The target was a DUF2889 domain-containing protein from Geobacteraceae.

Target sequence: MTNLMDGFQRDISYRIGRHGDGRLLLSATMRDRYHDIVLEVLVLEDTLVIDGITAEFRRCPTGECRFATLRLQQLAGTTIGKGLNRRIMEALGGESGCGNLRNLLLGLLPLAMNLKAAEGFEDEEAMMDNIREQLRGTCAGYPRRSDGGAERA

Starting minibinder: GLTLKEFLATPDGQIVRRLMWIIVLNFPAYRNLGITQSEFEELIDFIYDGDYESAVKLYKKIEKRNQ

Predicted complex (target, then binder):
């Protein structure tokens, strides 16, 4: 029994970080047998305005995917916020778009919210205490009791 | 008025912070809070726009409904 897609693996990675000049760098990669895509978004730290956006297709099934990178410029100058998902679909949907770039952006850009959610914590433990309190009881990972043995391994 | 840090420390700000954590860490959790998909999409829009007052108002309305 043979299936040519048996063993197919797709890796997607998202990363946020400081670029070091008042901007944040949000980056995503997609790597599989047929794709090697790097997407980078520069965002003004204070306003969450997209200052620059680029993609590189280091491997793709056809050359046509590379043309979709030209449409990314439609997102420059917009704010990560209301209406952004619609603009992403308008820029990258349809025959001239790229579903992979669209999906990477939809997964990546919400992570800018991590920075706002983390505002004001002095250390990771204080942040984790807040996360546990705010999400308490919403799933098995955030139990209602604080004595779940987390302090002792 | 308040800085983001100061606002997030208030009771209303903690509502906003909860929504932010759901958005970034546990998106499906909204279902366990009795929030409809349509309502959560509105909350997401408010949060991303920085319209925290509207987010808090809508959240409190849902909370009262679900009591």

All structures and binding outcomes here were computed, and none was measured experimentally.

## Mutant 1: Y48→R

Y48, in the binder's fourth helix, lay against target I80, G81, P110 and M113 and hydrogen-bonded to the P110 backbone. Predicted engagement of the target waned with Y48→R. The mutant could not be placed reliably, but a flexible, charged side chain was probably a poor substitute for a ring on this largely nonpolar patch.

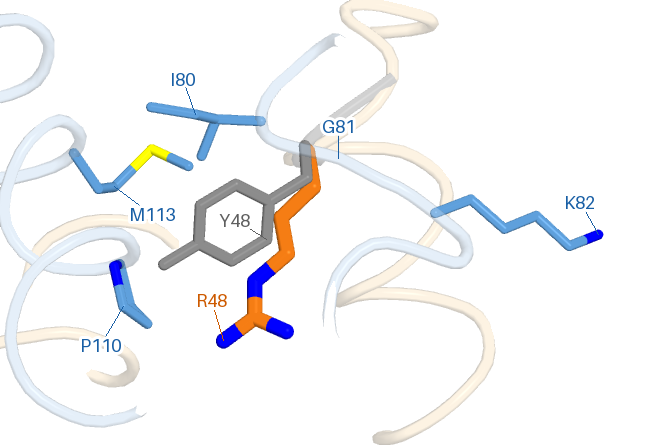
Y48→R beside target I80, G81, K82, P110 and M113, with the old side chain gray, the new one orange and the target blue. The close-ups each come from a single predicted structure, whose polar contacts are dashed; only those that persist from model to model count as bonds in the text.

## Mutant 2: K5→Y/L33→S

K5, in the binder's first helix, rested on target G120, while L33 in the third helix only grazed target T138. The pair was predicted to compromise binding. With no trustworthy model of the complex, neither mutation could be singled out.

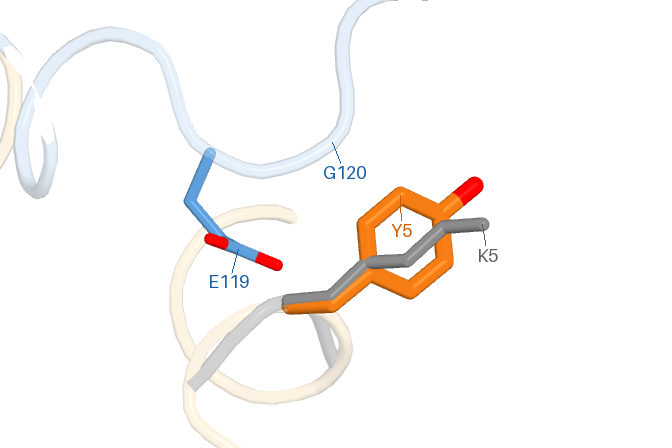
K5→Y near target E119 and G120, with the mutant laid onto the parent's pose.

## Mutant 3: I47→R

I47, in the binder's fourth helix, leaned on target M113. I47→R greatly weakened predicted binding. The binding geometry was again uncertain, although a charge would plausibly be unwelcome against methionine's hydrophobic side chain.

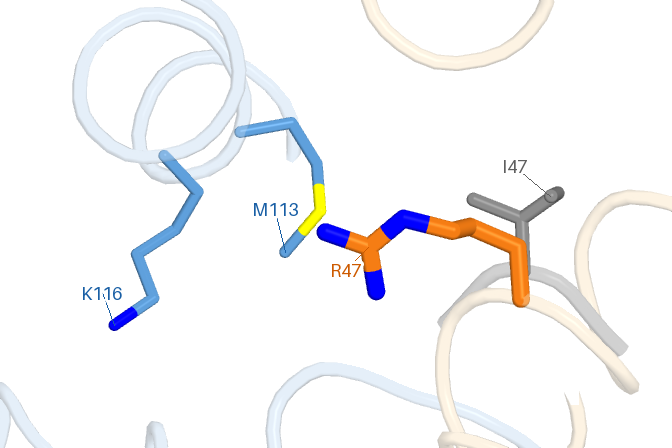
I47→R with target M113 and K116.

## Mutant 4: T3→S/L4→F

The binder's T3 sat in a loop without lasting target contact, and L4 in the first helix packed against target K116 and E119. These mutations likely left the binder about as tight as the parent. S3 stayed clear and F4 met the same residues as leucine, suggesting that a ring fitted here but added little.

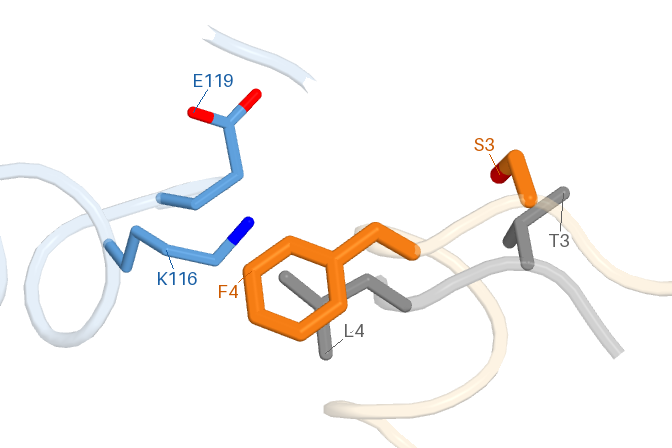
T3→S/L4→F with target K116 and E119.

## Mutant 5: V24→S/I44→V

V24, in the binder's second helix, touched target M113 and N114, whereas I44 in the fourth made no regular contact. With both replaced, predicted binding was about the same. S24 hydrogen-bonded to target N114, and V44 remained uninvolved. Binder W21 reached N114 and binder I23 reached M113, while I47 lost M113. The gains may have offset the lost packing, and the starting design remained the parent.

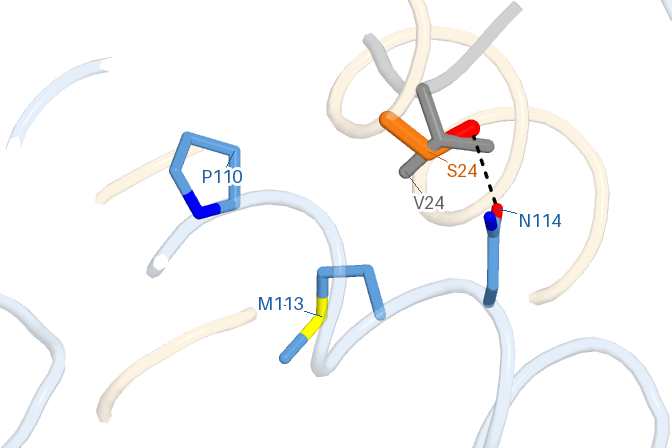
V24→S with target P110, M113 and N114.

## Mutant 6: L4→Y/Y48→W

This mutant changed both the binder's leucine against target K116 and E119 and its tyrosine on the patch around target P110. Following the two mutations, predicted binding was enhanced, and this became the parent.

Y4 kept leucine's contacts and added a hydrogen bond to the target's K116 backbone, which phenylalanine could not supply. W48 retained the packing on target I80, G81, P110 and M113 but gave up the hydrogen bond to P110. Either the new bond or the broader ring could have helped, since neither mutation was tested alone.

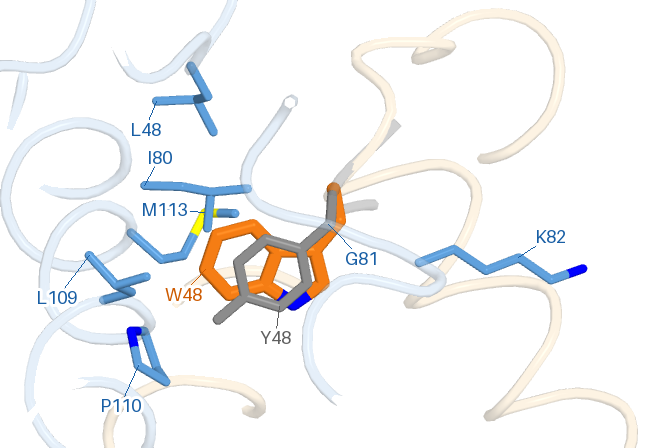
Y48→W with target L48, I80, G81, K82, L109, P110 and M113.

## Mutant 7: Y4→S/W48→F

The parent's Y4 bonded to the target's K116 backbone, and its W48 covered the P110 patch. Modelled engagement fell sharply with Y4→S/W48→F. S4 hydrogen-bonded to target E119 but lost tyrosine's packing and backbone bond, and F48 no longer reached target P110. Binder R18 also lost a hydrogen bond to target Q134. Shrinking either side chain could have contributed.

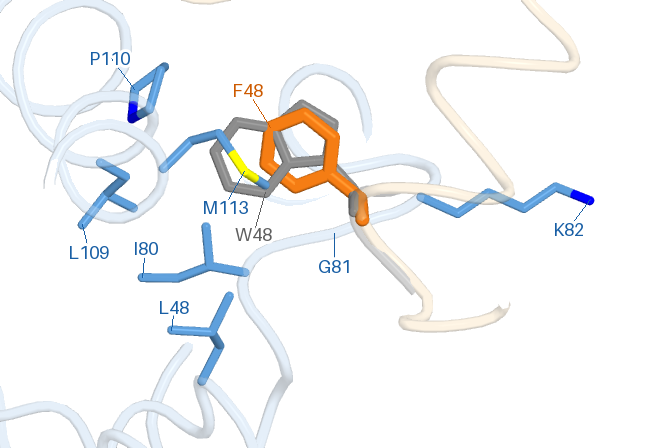
W48→F with target L48, I80, G81, K82, L109, P110 and M113.

## Mutant 8: R17→L

R17, in the binder's second helix, hydrogen-bonded to the backbone of target A117 and E119 and lay against F121. Leucine here was predicted to impair binding. L17 packed on target A117 and F121, but its side chain could not donate hydrogen bonds, the likely cost. Binder W21 also lost target A118, and a new salt bridge from binder K5 to target E122 apparently did not compensate.

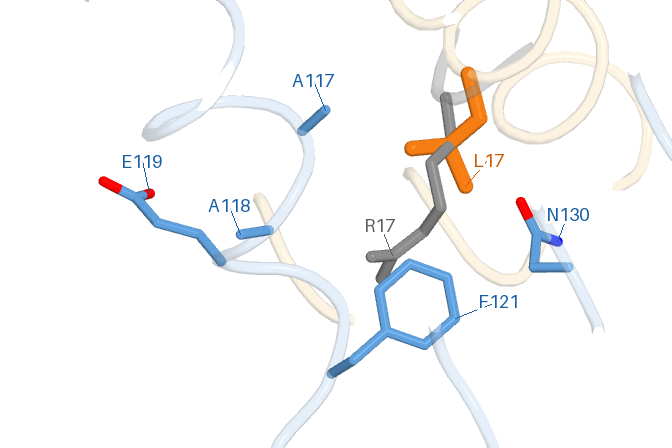
R17→L with target A117, A118, E119, F121 and N130.

## Mutant 9: I22→Y

I22, also in the binder's second helix, just brushed target L135. I22→Y improved predicted binding and was carried forward. Y22 packed properly against L135, while binder I23 and F27 gained contact with target M113 and T138, respectively. The longer side chain probably closed a gap over the exposed leucine, with small adjustments nearby adding to the benefit.

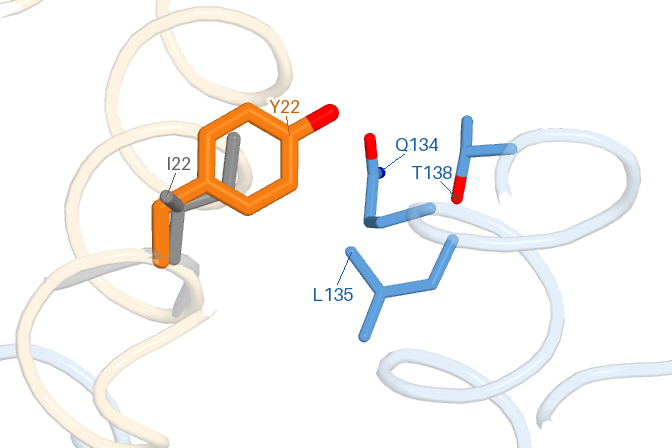
I22→Y with target Q134, L135 and T138.

## Mutant 10: Q14→S/W48→Q

Q14, in the binder's second helix, hydrogen-bonded to target N130 and Q134. Binder W48 by now touched target L48 as well as I80, G81, P110 and M113. The pair likely made a much looser binder than the parent.

S14 still bonded to target Q134 but lost N130, and Q48 kept only G81. Binder W21 also left target F121, and binder K5 traded target G120 for a salt bridge to E119. Losing the nonpolar cover at position 48 was a plausible cause, though not separable from the change at 14.

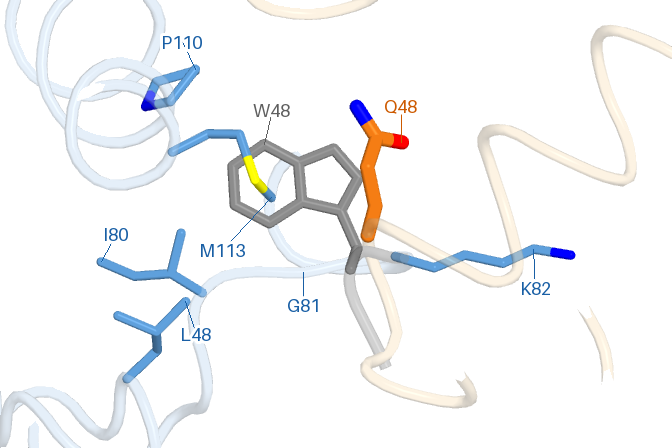
W48→Q with target L48, I80, G81, K82, P110 and M113.

## Mutant 11: M20→F/A29→I

M20, in the binder's second helix, nestled against target M113, K116 and A117, while A29 in the third scarcely met target T138. With these mutations, predicted binding was far worse. F20 kept methionine's partners, and I29 only skimmed target T138 and C139. Despite some gains elsewhere, binder F27 lost T138 and binder I47 lost M113. Added bulk at either position may have displaced its neighbors.

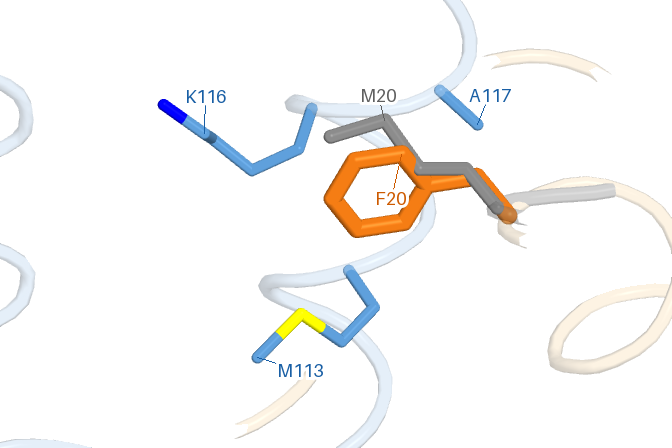
M20→F with target M113, K116 and A117.

## Mutant 12: K5→V

The parent's K5 still rested on target G120. Following K5→V, predicted binding was enhanced, and valine was kept. V5 packed against both E119 and G120 of the target. A compact side chain may have fitted this loop more snugly than the long, mobile lysine, even beside an acidic residue.

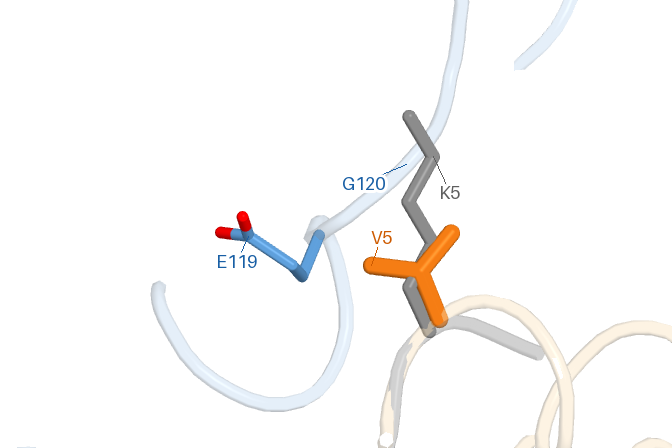
K5→V with target E119 and G120.

## Mutant 13: W48→L

Binder W48 spanned target L48, I80, G81, P110 and M113. Predicted engagement dropped steeply with W48→L. The new leucine held I80, G81 and M113 but missed the target's L48 and P110. This single mutation suggested that hydrophobicity was not enough, and that the patch needed a broad ring to cover it.

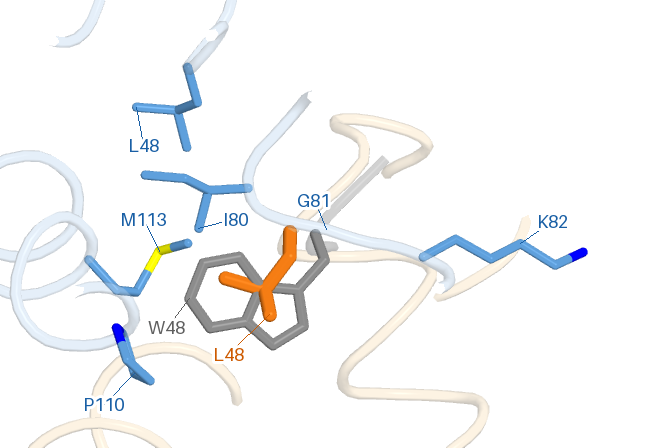
W48→L with target L48, I80, G81, K82, P110 and M113.

## Mutant 14: N32→Q

N32, in the binder's third helix, lay against target T138. Lengthening it to glutamine left predicted binding essentially untouched. Q32 made the same contact, so this spot seemed to tolerate either amide. The parent kept N32.

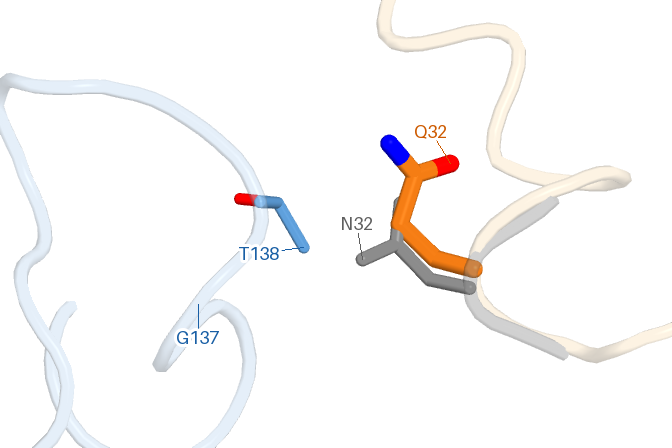
N32→Q with target G137 and T138.

## Mutant 15: Y52→W

Y52, in the binder's fifth helix, made only glancing contact with target K116. Y52→W weakened predicted binding. W52 had no persistent target contact, while binder Y22 gained target T138. These small changes did not explain the decline.

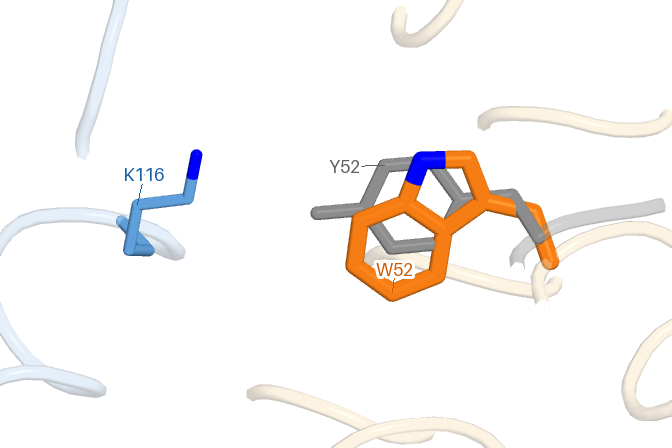
Y52→W with target K116.

## Mutant 16: I23→L/N32→Q

The binder's I23, in the second helix, packed against target M113, and its N32 against target T138. Together the mutations were predicted to make a far looser binder. Both new residues kept those partners. Binder W48 lost target L48, although binder F27 and D49 gained target L135 and K82, respectively.

Because N32→Q alone had been neutral in this parent, suspicion fell on I23→L or the combination. Leucine's different branching may have disturbed the packing around M113.

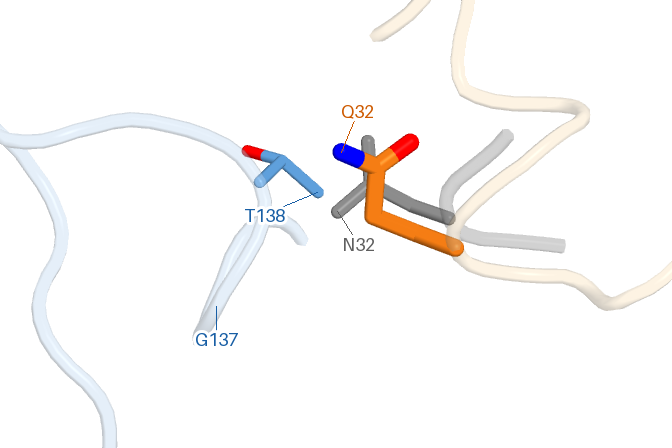
N32→Q with target G137 and T138.

## What the predictions favored

The best design was mutant 12, carrying L4→Y/K5→V/I22→Y/Y48→W. It had a confidently modelled interface and was predicted to bind far better than the starting design.

Final sequence: GLTYVEFLATPDGQIVRRLMWYIVLNFPAYRNLGITQSEFEELIDFIWDGDYESAVKLYKKIEKRNQ

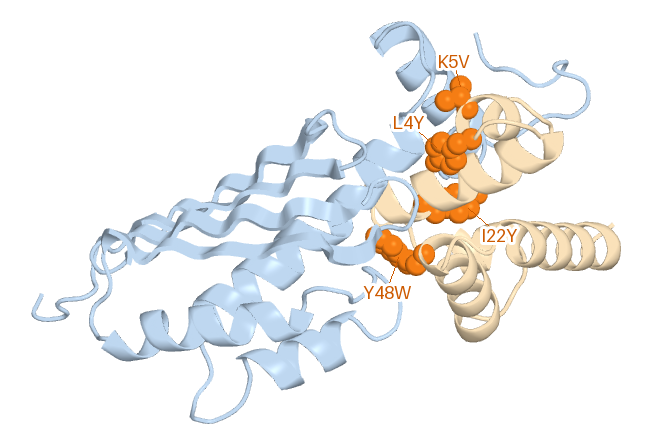
The final complex, with the target pale blue, the binder pale orange and side chains that differ from the start as orange spheres.

The predictions favored broad nonpolar cover around target P110 and M113, with tryptophan at binder position 48 and isoleucine at 47 and 23. The binder's second helix supplied much of the remaining interface. M20 lay on target M113, K116 and A117, W21 spread from A117 to Q134 and bonded to N130, and Y22 and L25 covered L135. M20 and W21 were never changed singly, so their importance was inferred mainly from contacts.

Polar groups were favored where they had hydrogen-bond partners: binder R17 at the target's A117 and E119 backbone, Q14 and R18 around target Q134, and possibly Y4 at the target's K116 backbone. Compact valine suited binder position 5, while 24 and 32 appeared tolerant of the changes tried.

The predictions argued against arginine at binder position 47 or 48, smaller side chains at 48, leucine at 17 and tryptophan at 52. Phenylalanine at 20 and leucine at 23 also warranted caution, though each was tested only in a pair.